# A minibinder for a YbaB/EbfC family protein

The target is a YbaB/EbfC family nucleoid-associated protein from Xanthomonadaceae. Its site consists of two helical stretches and an N-terminal loop, with nonpolar side chains bordered by charged ones.

Target sequence: MSKMPDINEFTKAAEALGAALAGLKKAEADYAKVKGLGGQQGYSVHVNGVAIGVAVMDGTYQGALVRGREMIHLGALKALQGMIDHWKLEVSSRRAALRQIAADLAEAA

Starting binder, 76 residues: SEEDYVKFIKESLNLFIGNGTLEDKDGPDENLEVLADVFLILRIIAKNAKTAEVRKLAREGIAKLEAAKEAYLASQ

Co-folded model of the target and the binder:
Amino acid sequence: MSKMPDINEFTKAAEALGAALAGLKKAEADYAKVKGLGGQQGYSVHVNGVAIGVAVMDGTYQGALVRGREMIHLGALKALQGMIDHWKLEVSSRRAALRQIAADLAEAA
Amino acid sequence: SEEDYVKFIKESLNLFIGNGTLEDKDGPDENLEVLADVFLILRIIAKNAKTAEVRKLAREGIAKLEAAKEAYLASQ
């Protein structure tokens, strides 16, 4: 029977991994929402504290205005993809750290 | 401390059940490896914690995580 383990580092790493997974899930959900709307409906999402979105377009079409809205929509998707990529890297890093801490605890036990 | 073990149990359940870590498409094998380490630690707590309530919580946590693992594997 080994002595009781000191699990505080593991608990902190588990919290960090959980937060990263929650961030990834949110970024993926926002991306899917924006992609599904295709710029045809208004939306607003936050990327790094900046609200990005488009309003529903009514009335007479003007080519430059439609192109501007399409560019903003594609930019939002690109920014959200960047957030997804960020959280994927964070999840990978946090998972590796947690695995190492667990291995160290098992060895010390 | 016994309080630290309660927090560990709660955070482990939240990580794998609340946040759906087992369903993460980018690292399913790695998630199962972490879960195996969590089982090791929970078994130690279930056997050796000073408080009967903490030992019971650890056993209950093991059961819940085993069920979550089994459900995940069946869905593959």

Every gain, loss and neutral result below is a computational estimate, and the structures too are computed rather than measured. Each mutant is compared with the baseline, meaning the best design so far. Edits always refer to the binder, and target residues are marked as such.

## Helix 1 and the target's N-terminal region

Problem 1. Tyr5, in helix 1, rests against target Met4 and Ile7 and hydrogen-bonds to the backbone of target Pro5. Ser12 grazes target Phe10. Is Tyr5Phe with Ser12Asn expected to enhance or reduce affinity?

Solution. It is expected to reduce affinity, and the mutant cannot be placed reliably on the target. Phenylalanine lacks tyrosine's hydrogen-bonding hydroxyl, a plausible cause, though Ser12Asn may contribute.

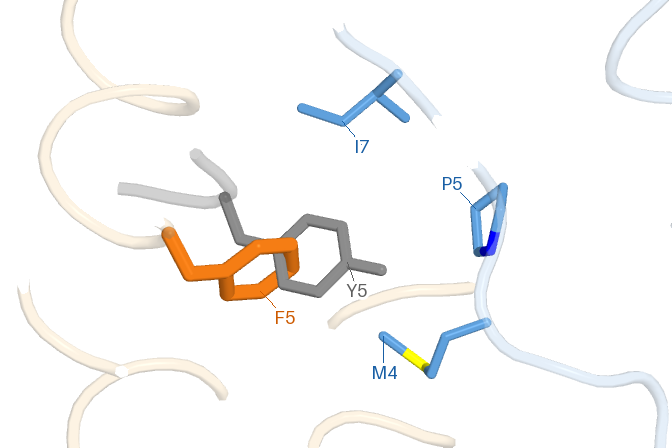
Tyr5Phe overlaid on the baseline pose, with the old side chain gray, the new one orange, and target Met4, Pro5 and Ile7 blue. In every panel, a dashed line is a polar contact in that particular model; the discussion ignores those that don't recur across predictions.

Problem 2. Tyr5Val replaces the same tyrosine, while Val38Ser alters a helix 2 residue touching target Phe10. Should we expect a boost in binding?

Solution. No, expect a decline. The bound arrangement is uncertain, but both edits remove nonpolar surface, so either could weaken packing.

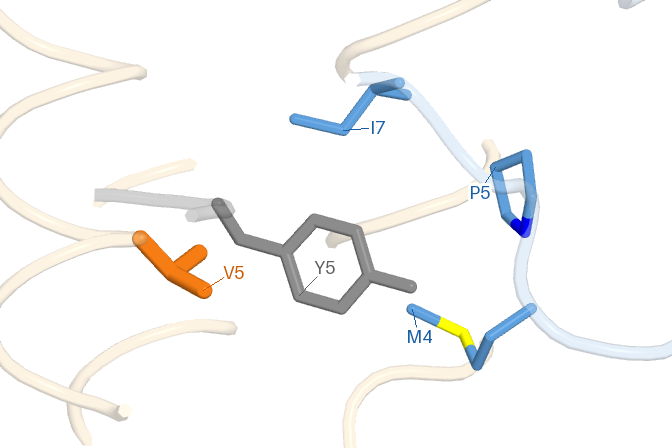
Tyr5Val overlaid on the baseline pose, beside target Met4, Pro5 and Ile7.

Problem 3. Lys7, in helix 1, touches target Thr11 and forms a salt bridge with target Glu15. Loop residue Ala49 just reaches target Met4. What is the expected effect of Lys7Asn with Ala49Phe?

Solution. Binding is expected to diminish, and no dependable complex emerges. Losing the charge pair may be responsible, but the added ring's effect cannot be separated from it.

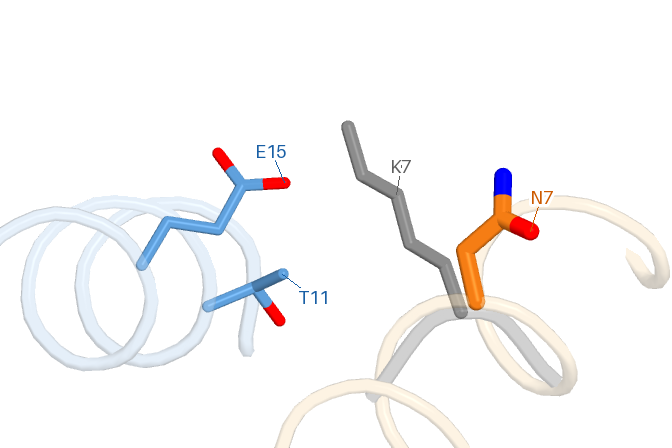
Lys7Asn overlaid on the baseline pose, beside target Thr11 and Glu15.

Problem 4. Asp4, in helix 1, brushes target Ile7 and Asn8, and loop residue Gly27 brushes target Arg95. Is any binding penalty predicted from Asp4Gln with Gly27Leu?

Solution. Yes, a penalty is predicted, with no trustworthy contacts to explain it. The loop may need glycine's backbone freedom. The starting design remains the baseline.

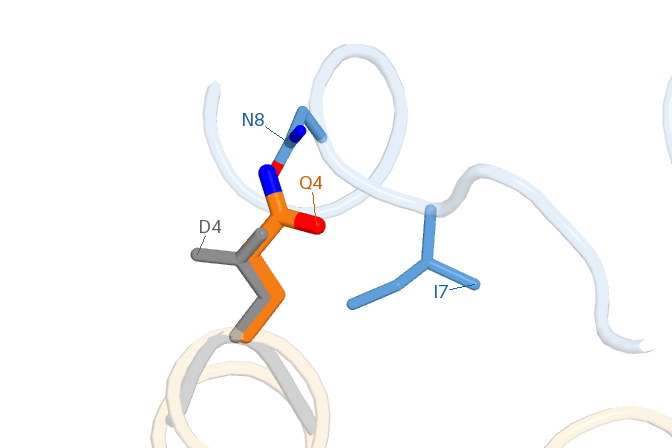
Asp4Gln overlaid on the baseline pose, beside target Ile7 and Asn8.

## The contact faces of both helices

Problem 5. In helix 2, Val34 lies against target Leu98 and Ile41 against target Leu105. Is predicted binding tighter or looser after Val34Ile with Ile41Leu?

Solution. It is predicted to be tighter, and both edits enter the baseline. The old contacts persist, while Ile34 adds target Arg99 and Leu41 adds target Pro5. The reshaped nonpolar pair probably fits more closely, though neither edit can claim the gain alone.

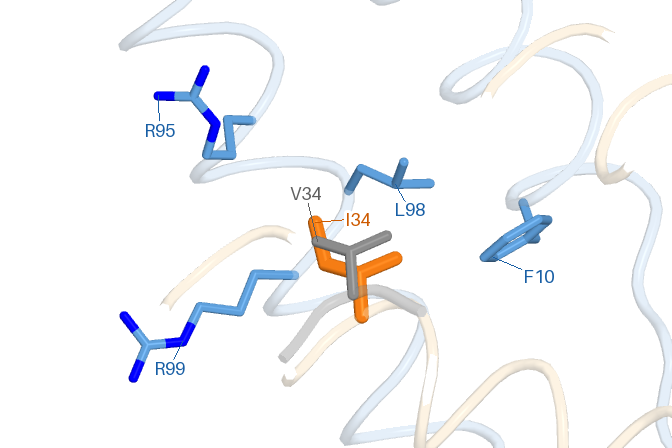
Val34Ile among target Phe10, Arg95, Leu98 and Arg99.

Problem 6. Glu11, in helix 1, touches target Thr11 and the like-charged target Glu15. Asn31, in helix 2, leans on and hydrogen-bonds to target Arg95. Predict the effect of Glu11His with Asn31Tyr on complex formation.

Solution. It is predicted to be strongly disfavoured, so neither edit is kept. No reliable placement is found, and either new ring might fit poorly.

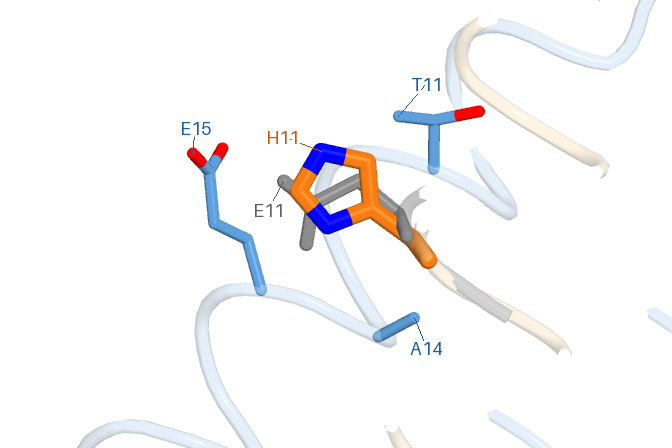
Glu11His beside target Thr11, Ala14 and Glu15.

Problem 7. Glu11 still sits near target Glu15, and Ala49 scarcely meets target Met4. Is Glu11Thr with Ala49Ile expected to enhance or reduce affinity?

Solution. It is expected to enhance affinity, and both edits are kept. Binder Thr11 contacts target Thr11, Ala14 and Glu15, and Ile49 settles against target Met4. Relief of charge repulsion, added nonpolar contact or both could explain the gain.

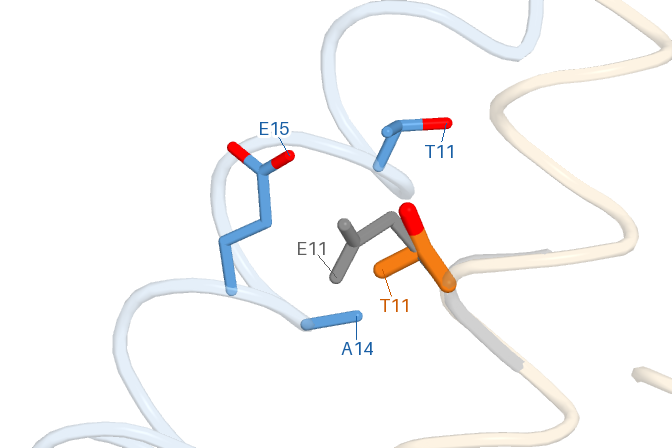
Glu11Thr beside target Thr11, Ala14 and Glu15.

## The loops and neighbouring helical positions

Problem 8. Thr21, in the loop between the helices, touches target Leu21. Should we expect Thr21Leu to boost binding?

Solution. Yes, a boost is predicted, and the edit joins the baseline. The new leucine reaches both target Leu17 and Leu21, probably covering this nonpolar patch better than the smaller, polar threonine. Elsewhere, binder Asn19 gains a hydrogen bond to the backbone of target Gly18, and binder Leu15 loses contact with target Ala14.

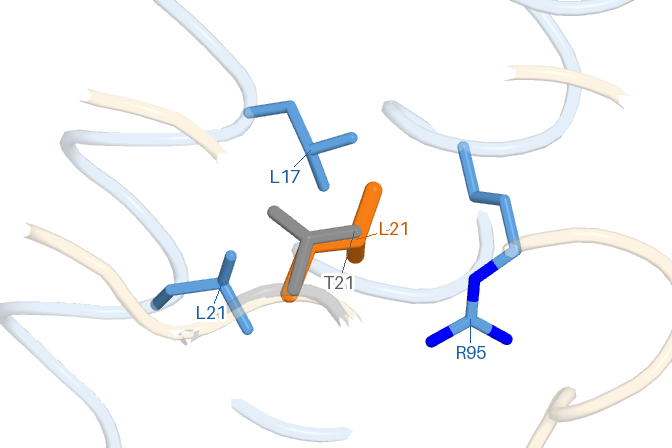
Thr21Leu beside target Leu17, Leu21 and Arg95.

Problem 9. Leu15, in helix 1, meets target Leu17, and loop residue Glu23 forms a salt bridge with target Lys25. What is the expected effect of Leu15Val with Glu23Arg?

Solution. Essentially no effect is expected, so the baseline stands. Val15 touches target Ala14 and Leu17, Arg23 finds no lasting partner, and Asn19 loses its bond to target Gly18. The salt bridge may be dispensable, or the new packing may offset its loss.

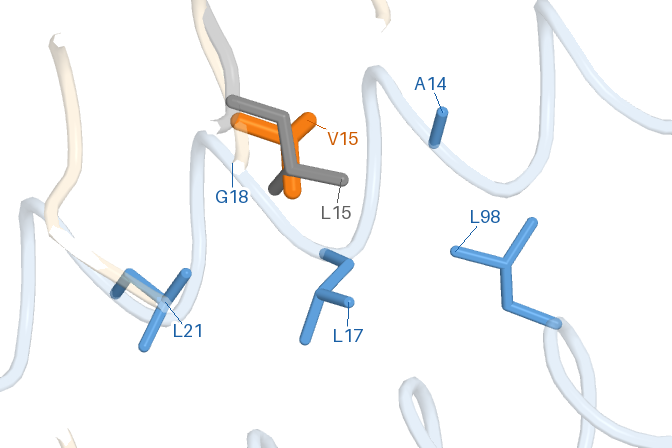
Leu15Val among target Ala14, Leu17, Gly18, Leu21 and Leu98.

Problem 10. In this baseline, Asp4 touches and hydrogen-bonds to target Asn8, while Glu23 pairs with target Lys25. Is any binding penalty predicted from Asp4Gln with Glu23Tyr?

Solution. None is predicted, and no real bonus either, so neither edit is kept. Gln4 retains those contacts, and also touches target Ile7 and hydrogen-bonds to its backbone. Tyr23 has no stable partner, and Leu41 loses target Pro5. Tolerance of Gln4 here casts suspicion on Gly27Leu in Problem 4, although the baselines differ.

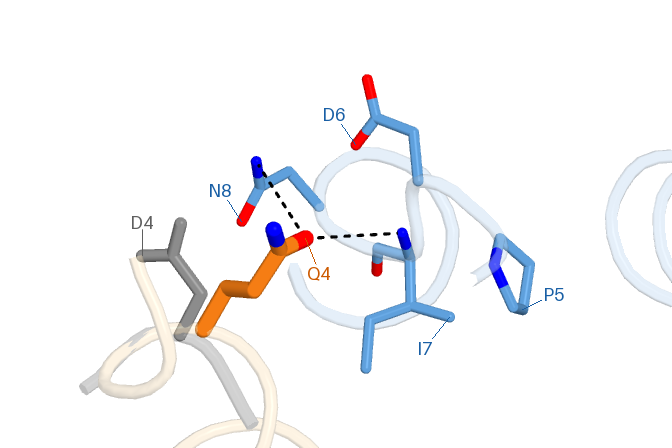
Asp4Gln beside target Pro5, Asp6, Ile7 and Asn8.

Problem 11. Glu33, in helix 2, forms a salt bridge with target Arg99, and Ile49 rests on target Met4. Is predicted binding tighter or looser after Glu33Tyr with Ile49Tyr?

Solution. Neither, really: the prediction hardly moves, and the baseline stays. Each tyrosine lies against its predecessor's partner, and binder Ile45 replaces Asn48 in touching target Met4. Packing against the arginine may compensate for the lost charge pair.

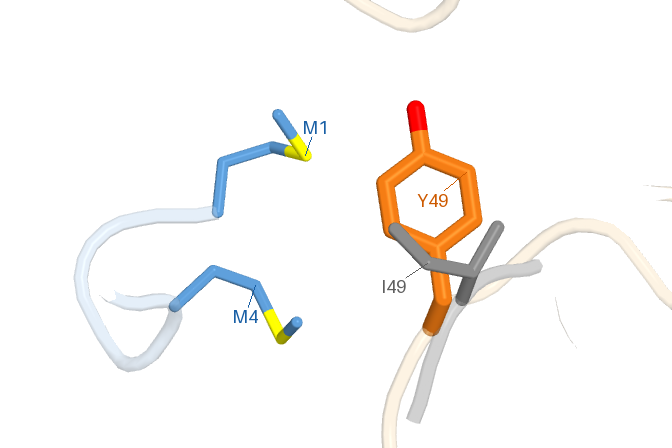
Ile49Tyr beside target Met1 and Met4.

Problem 12. Binder Leu21 covers target Leu17 and Leu21, while Glu30, in helix 2, touches target Arg95 and Arg99. Predict the effect of Leu21Ile with Glu30Asp on complex formation.

Solution. It is predicted to be about unchanged, and the baseline holds. Ile21 reaches the same leucines. Asp30 still touches target Arg95 and forms a salt bridge with target Arg99, against which Glu33 now also packs. Both edits preserve side-chain character, which likely explains the tolerance.

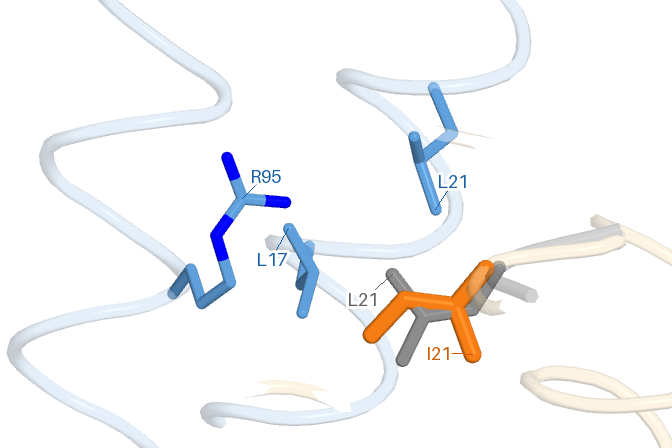
Leu21Ile beside target Leu17, Leu21 and Arg95.

## Helical positions around the nonpolar patch

Problem 13. In helix 1, Phe8 lies against target Ile7 and Phe10. Asn19 touches target Gly18 and Leu21, hydrogen-bonds to that glycine's backbone, and bonds through its own backbone to target Lys25. Is Phe8Asn with Asn19Asp expected to enhance or reduce affinity?

Solution. It is expected to reduce affinity, so the mutant is dropped. Binder Asn8 keeps target Ile7 and hydrogen-bonds to target Thr11, but loses target Phe10. Asp19 loses the bond to target Gly18, Asp4 and Tyr5 lose their hydrogen bonds, and contacts around target Arg99 rearrange. The missing aromatic ring or aspartate's lack of a side-chain donor could each be responsible.

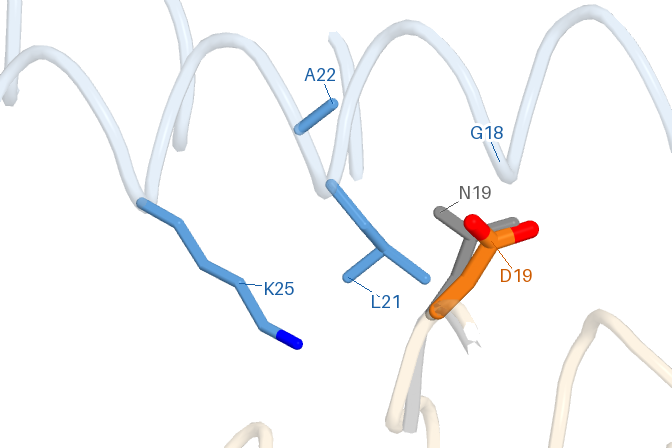
Asn19Asp beside target Gly18, Leu21, Ala22 and Lys25.

Problem 14. Leu41, in helix 2, now contacts target Pro5 and Ile7. Should we expect Leu41Ala to boost binding?

Solution. No, expect little change, and Leu41 stays. Ala41 only skims target Pro5 and Leu105. Meanwhile Ile34 reaches target Phe10, Leu40 reaches target Ala109, and Glu30 forms a salt bridge with target Arg99. These adjustments may make up for the lost bulk.

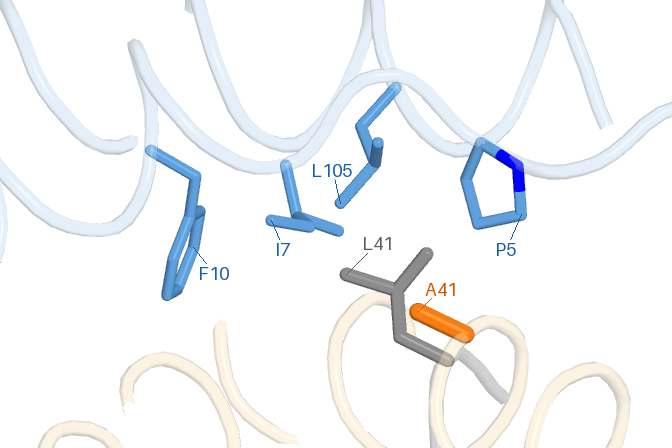
Leu41Ala among target Pro5, Ile7, Phe10 and Leu105.

Problem 15. Leu15, in helix 1, rests against target Leu17. What is the expected effect of Leu15Trp?

Solution. Binding is expected to diminish sharply, so leucine stays. Trp15 touches target Leu17 and Leu98, and helix 2 gains polar contacts with target Arg99 and Ala103. However, binder Thr11 loses target Ala14 and Glu15, and Asn19 loses its bond to target Gly18. Since the smaller valine appears tolerated, tryptophan is probably too bulky for helix 1 to seat well.

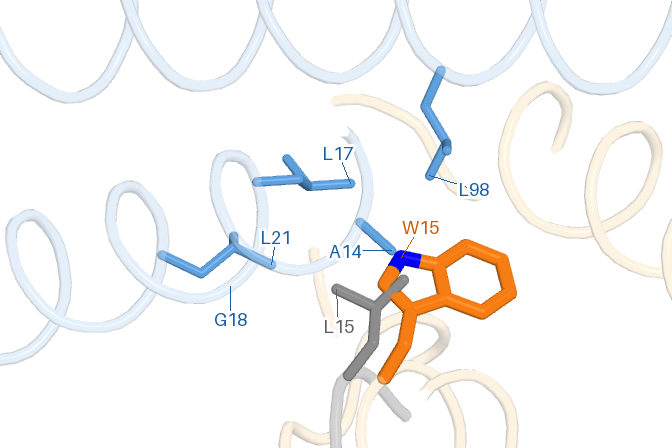
Leu15Trp among target Ala14, Leu17, Gly18, Leu21 and Leu98.

Problem 16. Asn31, in helix 2, hydrogen-bonds to target Arg95. Is any binding penalty predicted from Asn31Tyr alone?

Solution. Yes, a penalty is predicted, and asparagine stays. Tyr31 both bonds to and leans on target Arg95, Glu30 gains salt bridges with target Arg95 and Arg99, and Ile34 reaches target Phe10. Yet binder Thr11 loses target Glu15, and Asn19 loses target Gly18. The ring may unsettle helix 1, which could also explain part of the result in Problem 6.

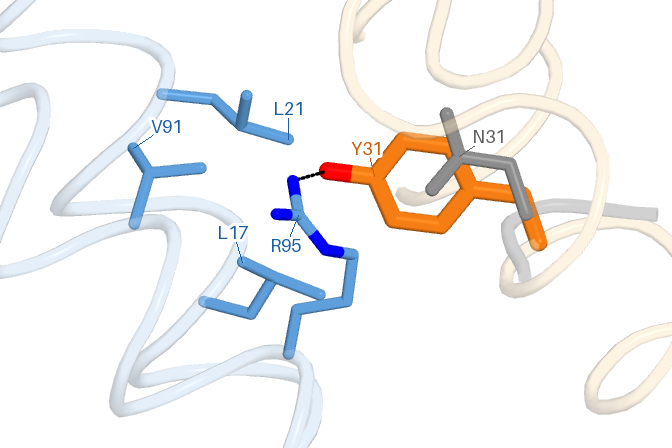
Asn31Tyr among target Leu17, Leu21, Val91 and Arg95.

## The whole interface

The best design is the mutant from Problem 8, carrying Glu11Thr, Thr21Leu, Val34Ile, Ile41Leu and Ala49Ile. It is predicted to bind far better than the start.

Final sequence: SEEDYVKFIKTSLNLFIGNGLLEDKDGPDENLEILADVFLLLRIIAKNIKTAEVRKLAREGIAKLEAAKEAYLASQ

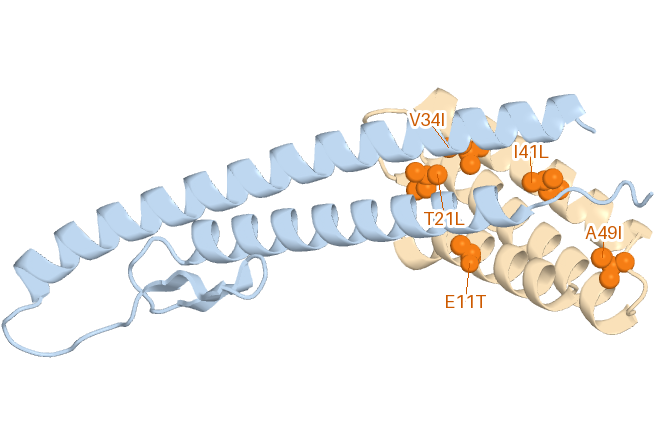
The final complex, with the target pale blue, the binder pale orange and side chains that differ from the start as orange spheres.

The predictions favour nonpolar side chains sized to their surroundings. The clearest case is binder position 21, where leucine, or apparently isoleucine, covers target Leu17 and Leu21. Paired edits also support neutral Thr11 near target Glu15, Ile34 against target Leu98, and a sizeable residue at 49 against target Met4.

They also favour keeping aromatic Tyr5 and Phe8, positive Lys7, hydrogen-bonding Asn19, flexible Gly27 and nonpolar Val38, though that evidence comes only from double mutants. Binder positions 23, 33 and 41 look more forgiving. Position 15 does best with a modest aliphatic side chain, and position 31 with compact asparagine. Large rings at those two positions are best avoided, because in the models they gain local contacts while helix 1 loses part of its hold on the target.